Q: How does a binder grip a helical surface where greasy and aromatic side chains lie among charged ones? That is the problem posed by this site on the flagellar protein FliJ from Bacillota.

The target sequence: MNFRLQPILNLRKHREENCQIRLREEQVRLSRIHNEVVAWEERTKRQERMMEEFGTGRIDPTLLEQGSTYLTYVRQKRADARSRELRQEKEVEKARQVLIDARKERKIMEKLKERFLERAYKEYLQQEQKRLDEVGINRLYQEKR

The starting 93-residue minibinder: MSRRRRAELERLIRIAKFQLLNLRFMFDDVKAMEDDDDDDDDDDEFPKDFIRSQLSTLISKLRRIIRDDDASPYVKSQARRLLRAARKLLRKV

A model of the two together, with the target as the first chain:
Amino acid sequence: MNFRLQPILNLRKHREENCQIRLREEQVRLSRIHNEVVAWEERTKRQERMMEEFGTGRIDPTLLEQGSTYLTYVRQKRADARSRELRQEKEVEKARQVLIDARKERKIMEKLKERFLERAYKEYLQQEQKRLDEVGINRLYQEKR
Amino acid sequence: MSRRRRAELERLIRIAKFQLLNLRFMFDDVKAMEDDDDDDDDDDEFPKDFIRSQLSTLISKLRRIIRDDDASPYVKSQARRLLRAARKLLRKV
Repeated sequence: MNFRLQPILNLRKHREENCQIRLREEQVRLSRIHNEVVAWEERTKRQERMMEEFGTGRIDPTLLEQGSTYLTYVRQKRADARSRELRQEKEVEKARQVLIDARKERKIMEKLKERFLERAYKEYLQQEQKRLDEVGINRLYQEKR
Repeated sequence: MSRRRRAELERLIRIAKFQLLNLRFMFDDVKAMEDDDDDDDDDDEFPKDFIRSQLSTLISKLRRIIRDDDASPYVKSQARRLLRAARKLLRKV
């Protein structure tokens, strides 16, 4: 009276655990990329503030060229980092869906095991009732003797 | 005339201060990128090449200000200070 599908349930548990690990790894990767995005946003804001200061009063062409060249560069780096973040967000979502599916598959096997255990307990109770009925009958038979 | 030239030299020192500040920020950004353990490519050479080029130009500009007979003692003192800082930064790049 063992659950014959226990090895399958065990495999589904292992798959779910692996999916959890994979999701965690993708989330860590996203966190790292997010930190890059924040850094480039700060550098861009800093450079934009400096360009505003350059624009007050008499404009110096050399200062404007220096600042504008770097501003173009940091804006591009910000855009690249934002693009990487968007792609990684999709990878996190893919990993999340894989985990959800693995969890559903494990829960199906758990329900099958639950039904098996219910039937086994019902059968146990029926066998125990038979045994008690036989004891009672034998006791009655011996008492008439 | 002398008044206009004196004001222009003071303006050039203010500009030089902004240029050096911006270059220090750029250098800090470059150092932060190297410290991120970025293995995906050789370093982007543009920021370092740009910083070196701008520092060299700034150093030349500051040396001309120091030699200018119309520059006040205060302006020359500021130019020498900026020159030392610019050279120090260039060695790090």

A: It has to cover the nonpolar patches while giving nearby polar groups suitable partners. All structures and outcomes here are computed predictions of the interface, not measurements. Each variant edits the binder and is compared with the baseline, the best design so far.

Q: F18L+D29Y: good idea or bad idea for binding?

A: Bad idea; predicted binding drops sharply, with no reliable pose. In the baseline, binder Phe18 rests against target Glu53, Phe54 and Leu63. Binder Asp29, also on the first helix, forms salt bridges with target Arg43 and Arg46 and a hydrogen bond with Tyr70. Either loss could be responsible.

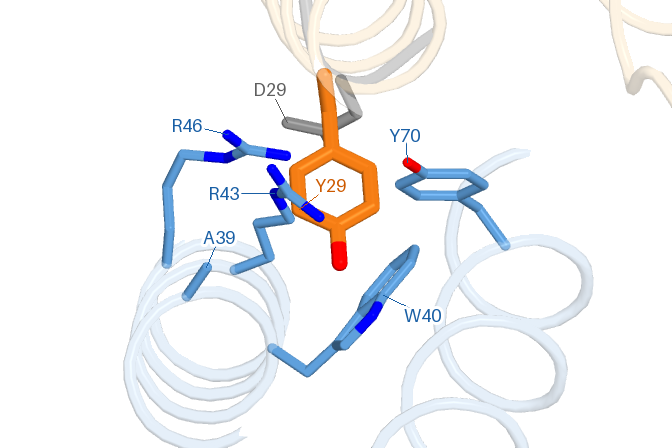
D29Y laid onto the baseline pose near target Arg43, Arg46 and Tyr70, with the old side chain gray, the new orange and target residues blue. Only one of the repeated predictions is pictured each time, with dashes for its possible hydrogen bonds; the description keeps to bonds found in a majority of the models.

Q: In which direction does R11S+D29I push binding?

A: Steeply downward, as modelled, leaving no dependable pose. Serine gives up binder Arg11's salt bridge to target Asp60, and isoleucine offers the target's arginines no countercharge.

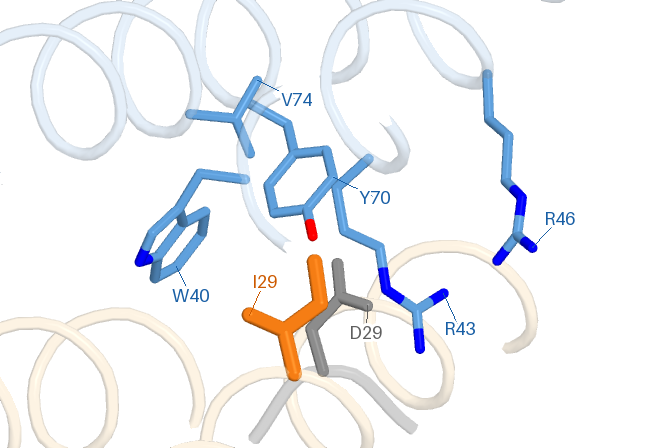
D29I near target Trp40, Arg43, Arg46 and Tyr70.

Q: What's the effect of D29I+P47Y on binding?

A: Negative, and strongly so in the prediction. The binder's placement becomes uncertain. Besides losing the carboxylate, it trades compact Pro47, which sits against target Tyr73 from the second helix, for a bulky ring.

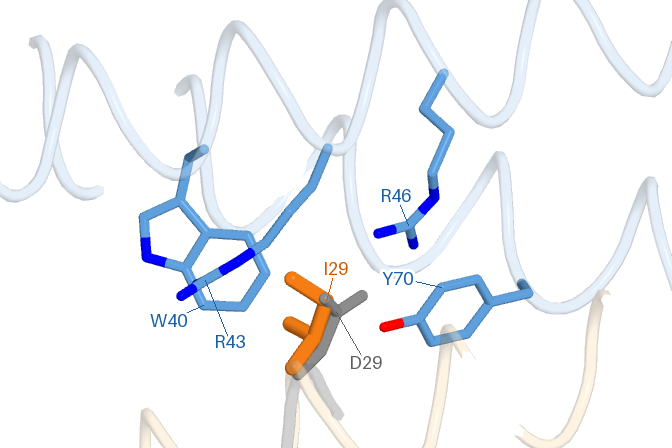
D29I laid onto the baseline pose beside target Arg43, Arg46 and Tyr70.

Q: Does P47Q+F50H damage the interface?

A: Yes, predicted binding suffers badly, and no convincing pose emerges. Binder Pro47 and Phe50 normally cover target Tyr73, Gln66 and Thr69. Polar replacements may suit that packing less well.

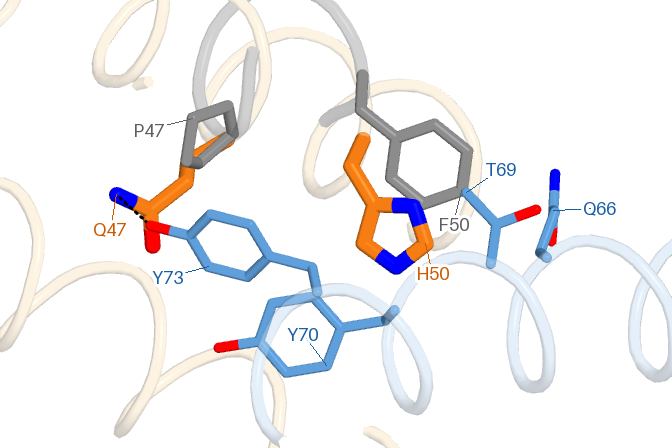
F50H and P47Q with target Gln66, Thr69, Tyr70 and Tyr73.

Q: Which direction does binding move with F18E+Q19L?

A: Far downward in the model, with no trustworthy pose. Glutamate would put a charge beside target Glu53 and nonpolar Phe54 and Leu63. Leucine replaces binder Gln19, which touches target Leu63 and shares a backbone hydrogen bond with Gln66.

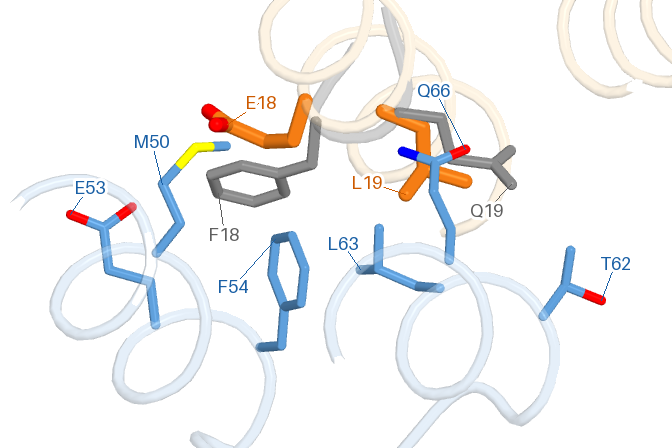
Q19L and F18E laid onto the baseline pose near target Glu53, Phe54, Leu63 and Gln66.

Q: Is R11D+D29Q a good idea or a bad one?

A: Bad; expected affinity falls a long way, and the pose is unresolved. Binder Asp11 would face like-charged target Asp60, while neutral Gln29 cannot form salt bridges with the target's arginines.

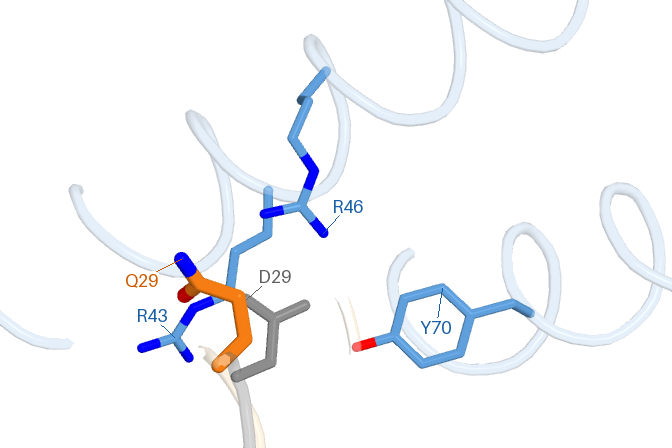
D29Q laid onto the baseline pose with target Arg43, Arg46 and Tyr70.

Q: Which way does N22Y+A32F push binding?

A: Sharply downward, by prediction, with no settled pose. Binder Asn22 hydrogen-bonds to target Gln47 and touches Met50, whereas binder Ala32 only grazes target Arg43. Two large rings may crowd the interface.

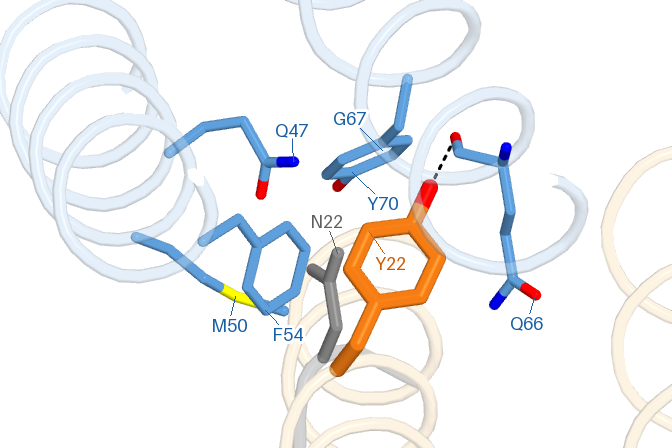
N22Y among target Gln47, Met50, Phe54 and Tyr70.

Q: What does M33Q+F50I do to binding?

A: Negative, by a wide computed margin. Binder Met33 lay against target Trp40, but glutamine just brushes Lys77. Binder Ile50 hardly reaches target Thr69. The pose shifts, bringing binder Ile15 to target Phe54 but breaking binder Glu8's salt bridge with target Arg58.

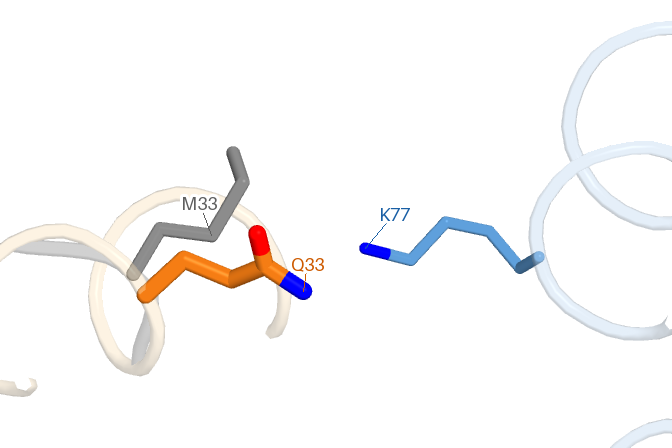
M33Q near target Lys77, with the old binder laid onto the new pose.

Q: Can you tell me whether M33Y+F50K harms the interface?

A: Yes, modelled binding suffers greatly. Binder Tyr33 and Lys50 merely skim target Lys77 and Thr69, and the shifted pose separates binder Arg11 from target Arg58. Losing the original nonpolar packing at these two positions probably loosens the binder's register.

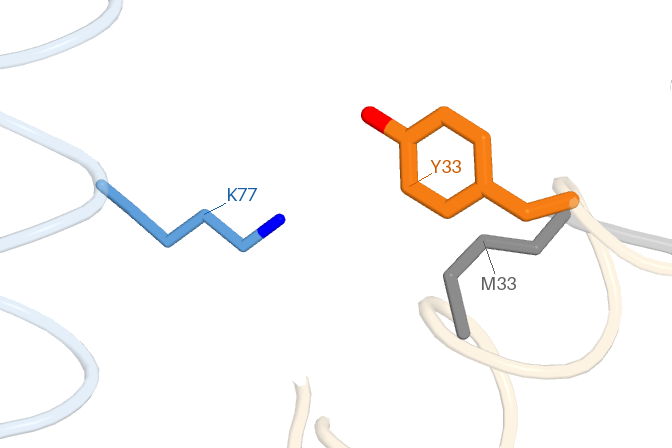
M33Y near target Lys77, with the old binder laid onto the new pose.

Q: Where does binding move with L21I+F50Q?

A: Far downward in the prediction, without a credible pose. Isoleucine reshapes binder Leu21's contact with target Met50, and glutamine removes the ring covering target Gln66 and Thr69. Every replacement of binder Phe50 so far fares poorly, though always with a second edit.

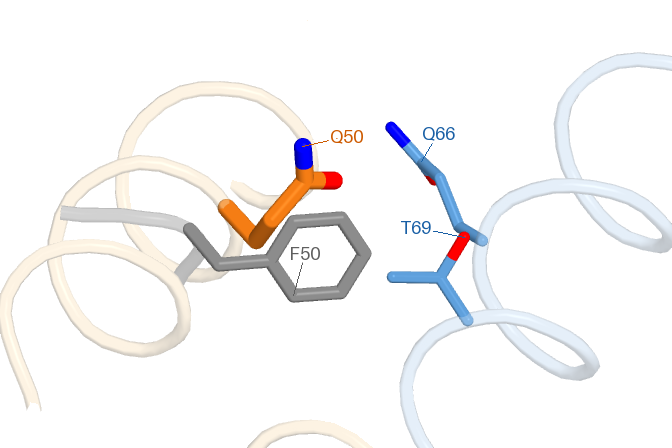
F50Q beside target Gln66 and Thr69.

Q: N22H+M26Y: good or bad for binding?

A: Bad; predicted binding drops. Binder His22 gives up the hydrogen bond to target Gln47 and lies against Met50, Phe54 and Leu63. Binder Tyr26 takes over that bond and keeps methionine's contacts with target Gln66 and Tyr70. However, the binder's Glu8–Arg58 and Phe18–Phe54 links to the target disappear, which may outweigh the gains.

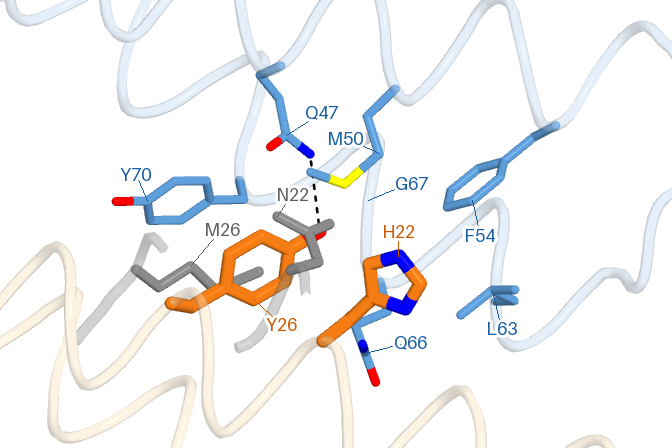
N22H and M26Y with target Gln47, Met50, Phe54, Leu63, Gln66 and Tyr70.

Q: In which direction does R11W+M26L push binding?

A: Upward, as computed, making this the new baseline. Binder Trp11 lies on target Arg58 and Asp60, sacrificing a salt bridge but plausibly relieving repulsion from Arg58. Binder Leu26 contacts target Tyr70 and Tyr73. Binder Asp29 gains target Trp40 and keeps its bridge to Arg43, though not Arg46. Neither edit can take sole credit.

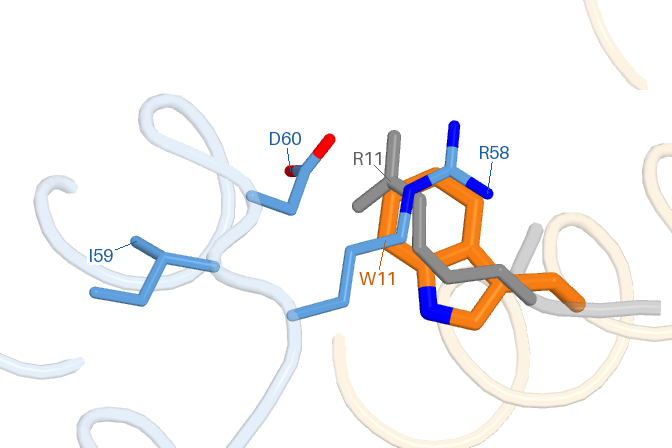
R11W with target Arg58, Ile59 and Asp60.

Q: What's the effect of D28E+D29N?

A: Negative, heavily so in the model, and the pose becomes unreliable. Binder Asp28 has no steady target partner, so suspicion falls on Asn29, which keeps aspartate's shape but lacks the charge to pair with target Arg43.

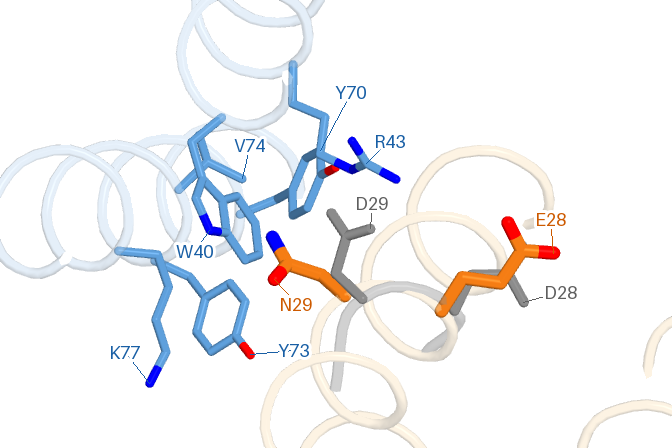
D29N and D28E laid onto the baseline pose near target Trp40, Arg43 and Tyr70.

Q: Does L26F+D44N damage the interface?

A: No, it likely benefits predicted binding, and becomes the baseline. Binder Phe26 keeps target Tyr70 and Tyr73 and adds Thr69, while binder Phe25 gains a backbone hydrogen bond with target Tyr70. Binder residue 44 only grazes target Tyr73 before and after. The new ring is the likelier cause, although it is never tested alone.

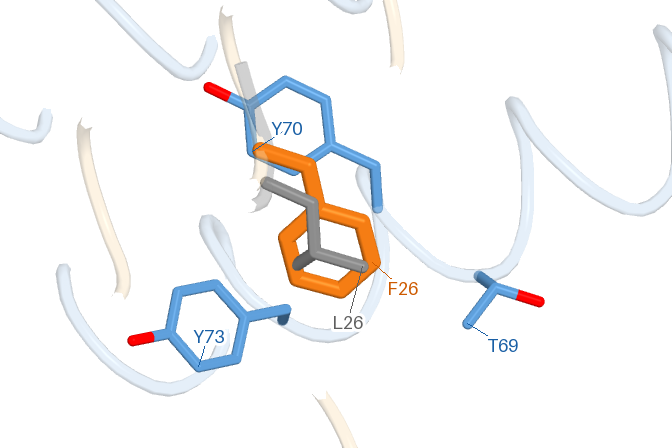
L26F against target Thr69, Tyr70 and Tyr73.

Q: Which direction does binding move with L21A+D29N?

A: Steeply downward, by prediction, with no firm pose. Alanine is probably too short to replace binder Leu21 against target Met50, and the charge facing target Arg43 vanishes again.

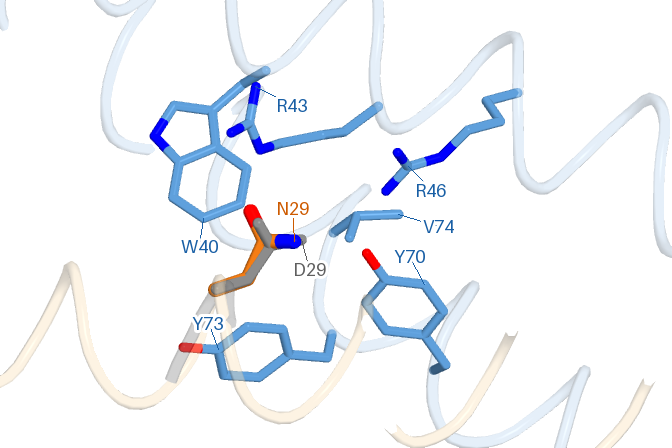
D29N laid onto the baseline pose near target Trp40, Arg43 and Tyr70.

Q: Is F18L+N22H a good or bad idea?

A: Bad; modelled affinity falls. Binder Leu18 retains target Phe54 and Leu63 but loses Glu53. Binder His22 leaves target Gln47 for the backbone of Gln66, also touching Gly67 and Tyr70. Binder Leu21 comes away from target Met50. Both histidine variants lose residue 22's bond to target Gln47, suggesting that asparagine fits better.

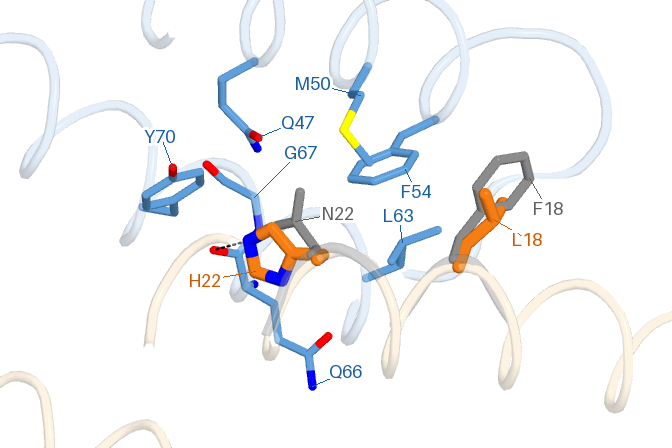
N22H and F18L with target Gln47, Phe54, Leu63, Gln66 and Tyr70.

Q: Which way does Q19M+D29N push binding?

A: Far downward in the prediction, with the pose again in doubt. Methionine replaces binder Gln19 beside target Gln66, but asparagine at 29 now accompanies a collapse with three different partner edits, pointing to the missing charge.

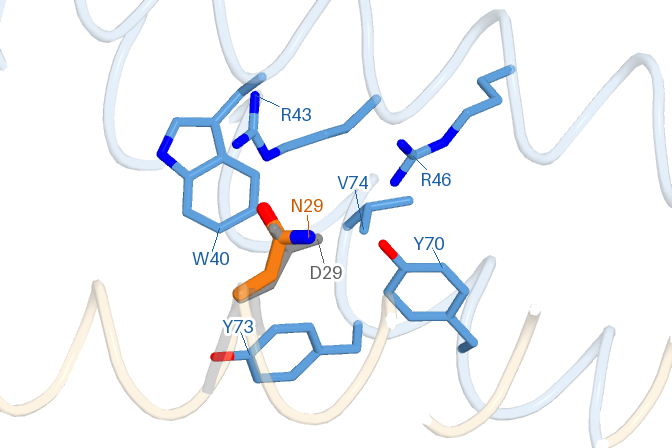
D29N laid onto the baseline pose beside target Arg43, Arg46 and Tyr70.

Q: Which design comes out best, and what does this target want?

A: The best carries R11W+M26F+D44N relative to the start, with better predicted binding and a confidently modelled interface.

Its sequence: MSRRRRAELEWLIRIAKFQLLNLRFFFDDVKAMEDDDDDDDDDNEFPKDFIRSQLSTLISKLRRIIRDDDASPYVKSQARRLLRAARKLLRKV

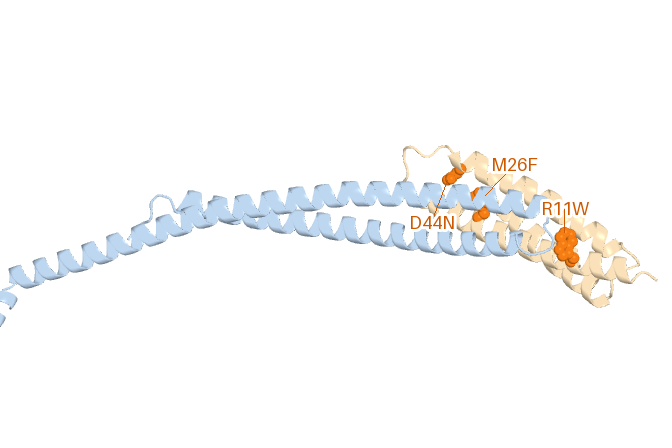
The final complex, with the target pale blue, the binder pale orange and the changed side chains as orange spheres.

The predictions favor a carboxylate at binder position 29, facing target Arg43 and Tyr70. Every variant without it loses its pose. They also favor aromatic rings on the binder: Trp11 over the target's Arg58–Asp60 loop, Phe18 against Phe54 and Leu63, Phe26 against Tyr70 and Tyr73, and Phe50 over Gln66 and Thr69.

Around these, they favor keeping small, polar binder Asn22 for target Gln47, and nonpolar binder Leu21, Met33 and Pro47 for target Met50, Trp40 and Tyr73. They argue against neutralizing binder position 29, enlarging 22, or putting polar or smaller side chains at 18 and 50. Because all edits come in pairs, each single-position preference remains an inference.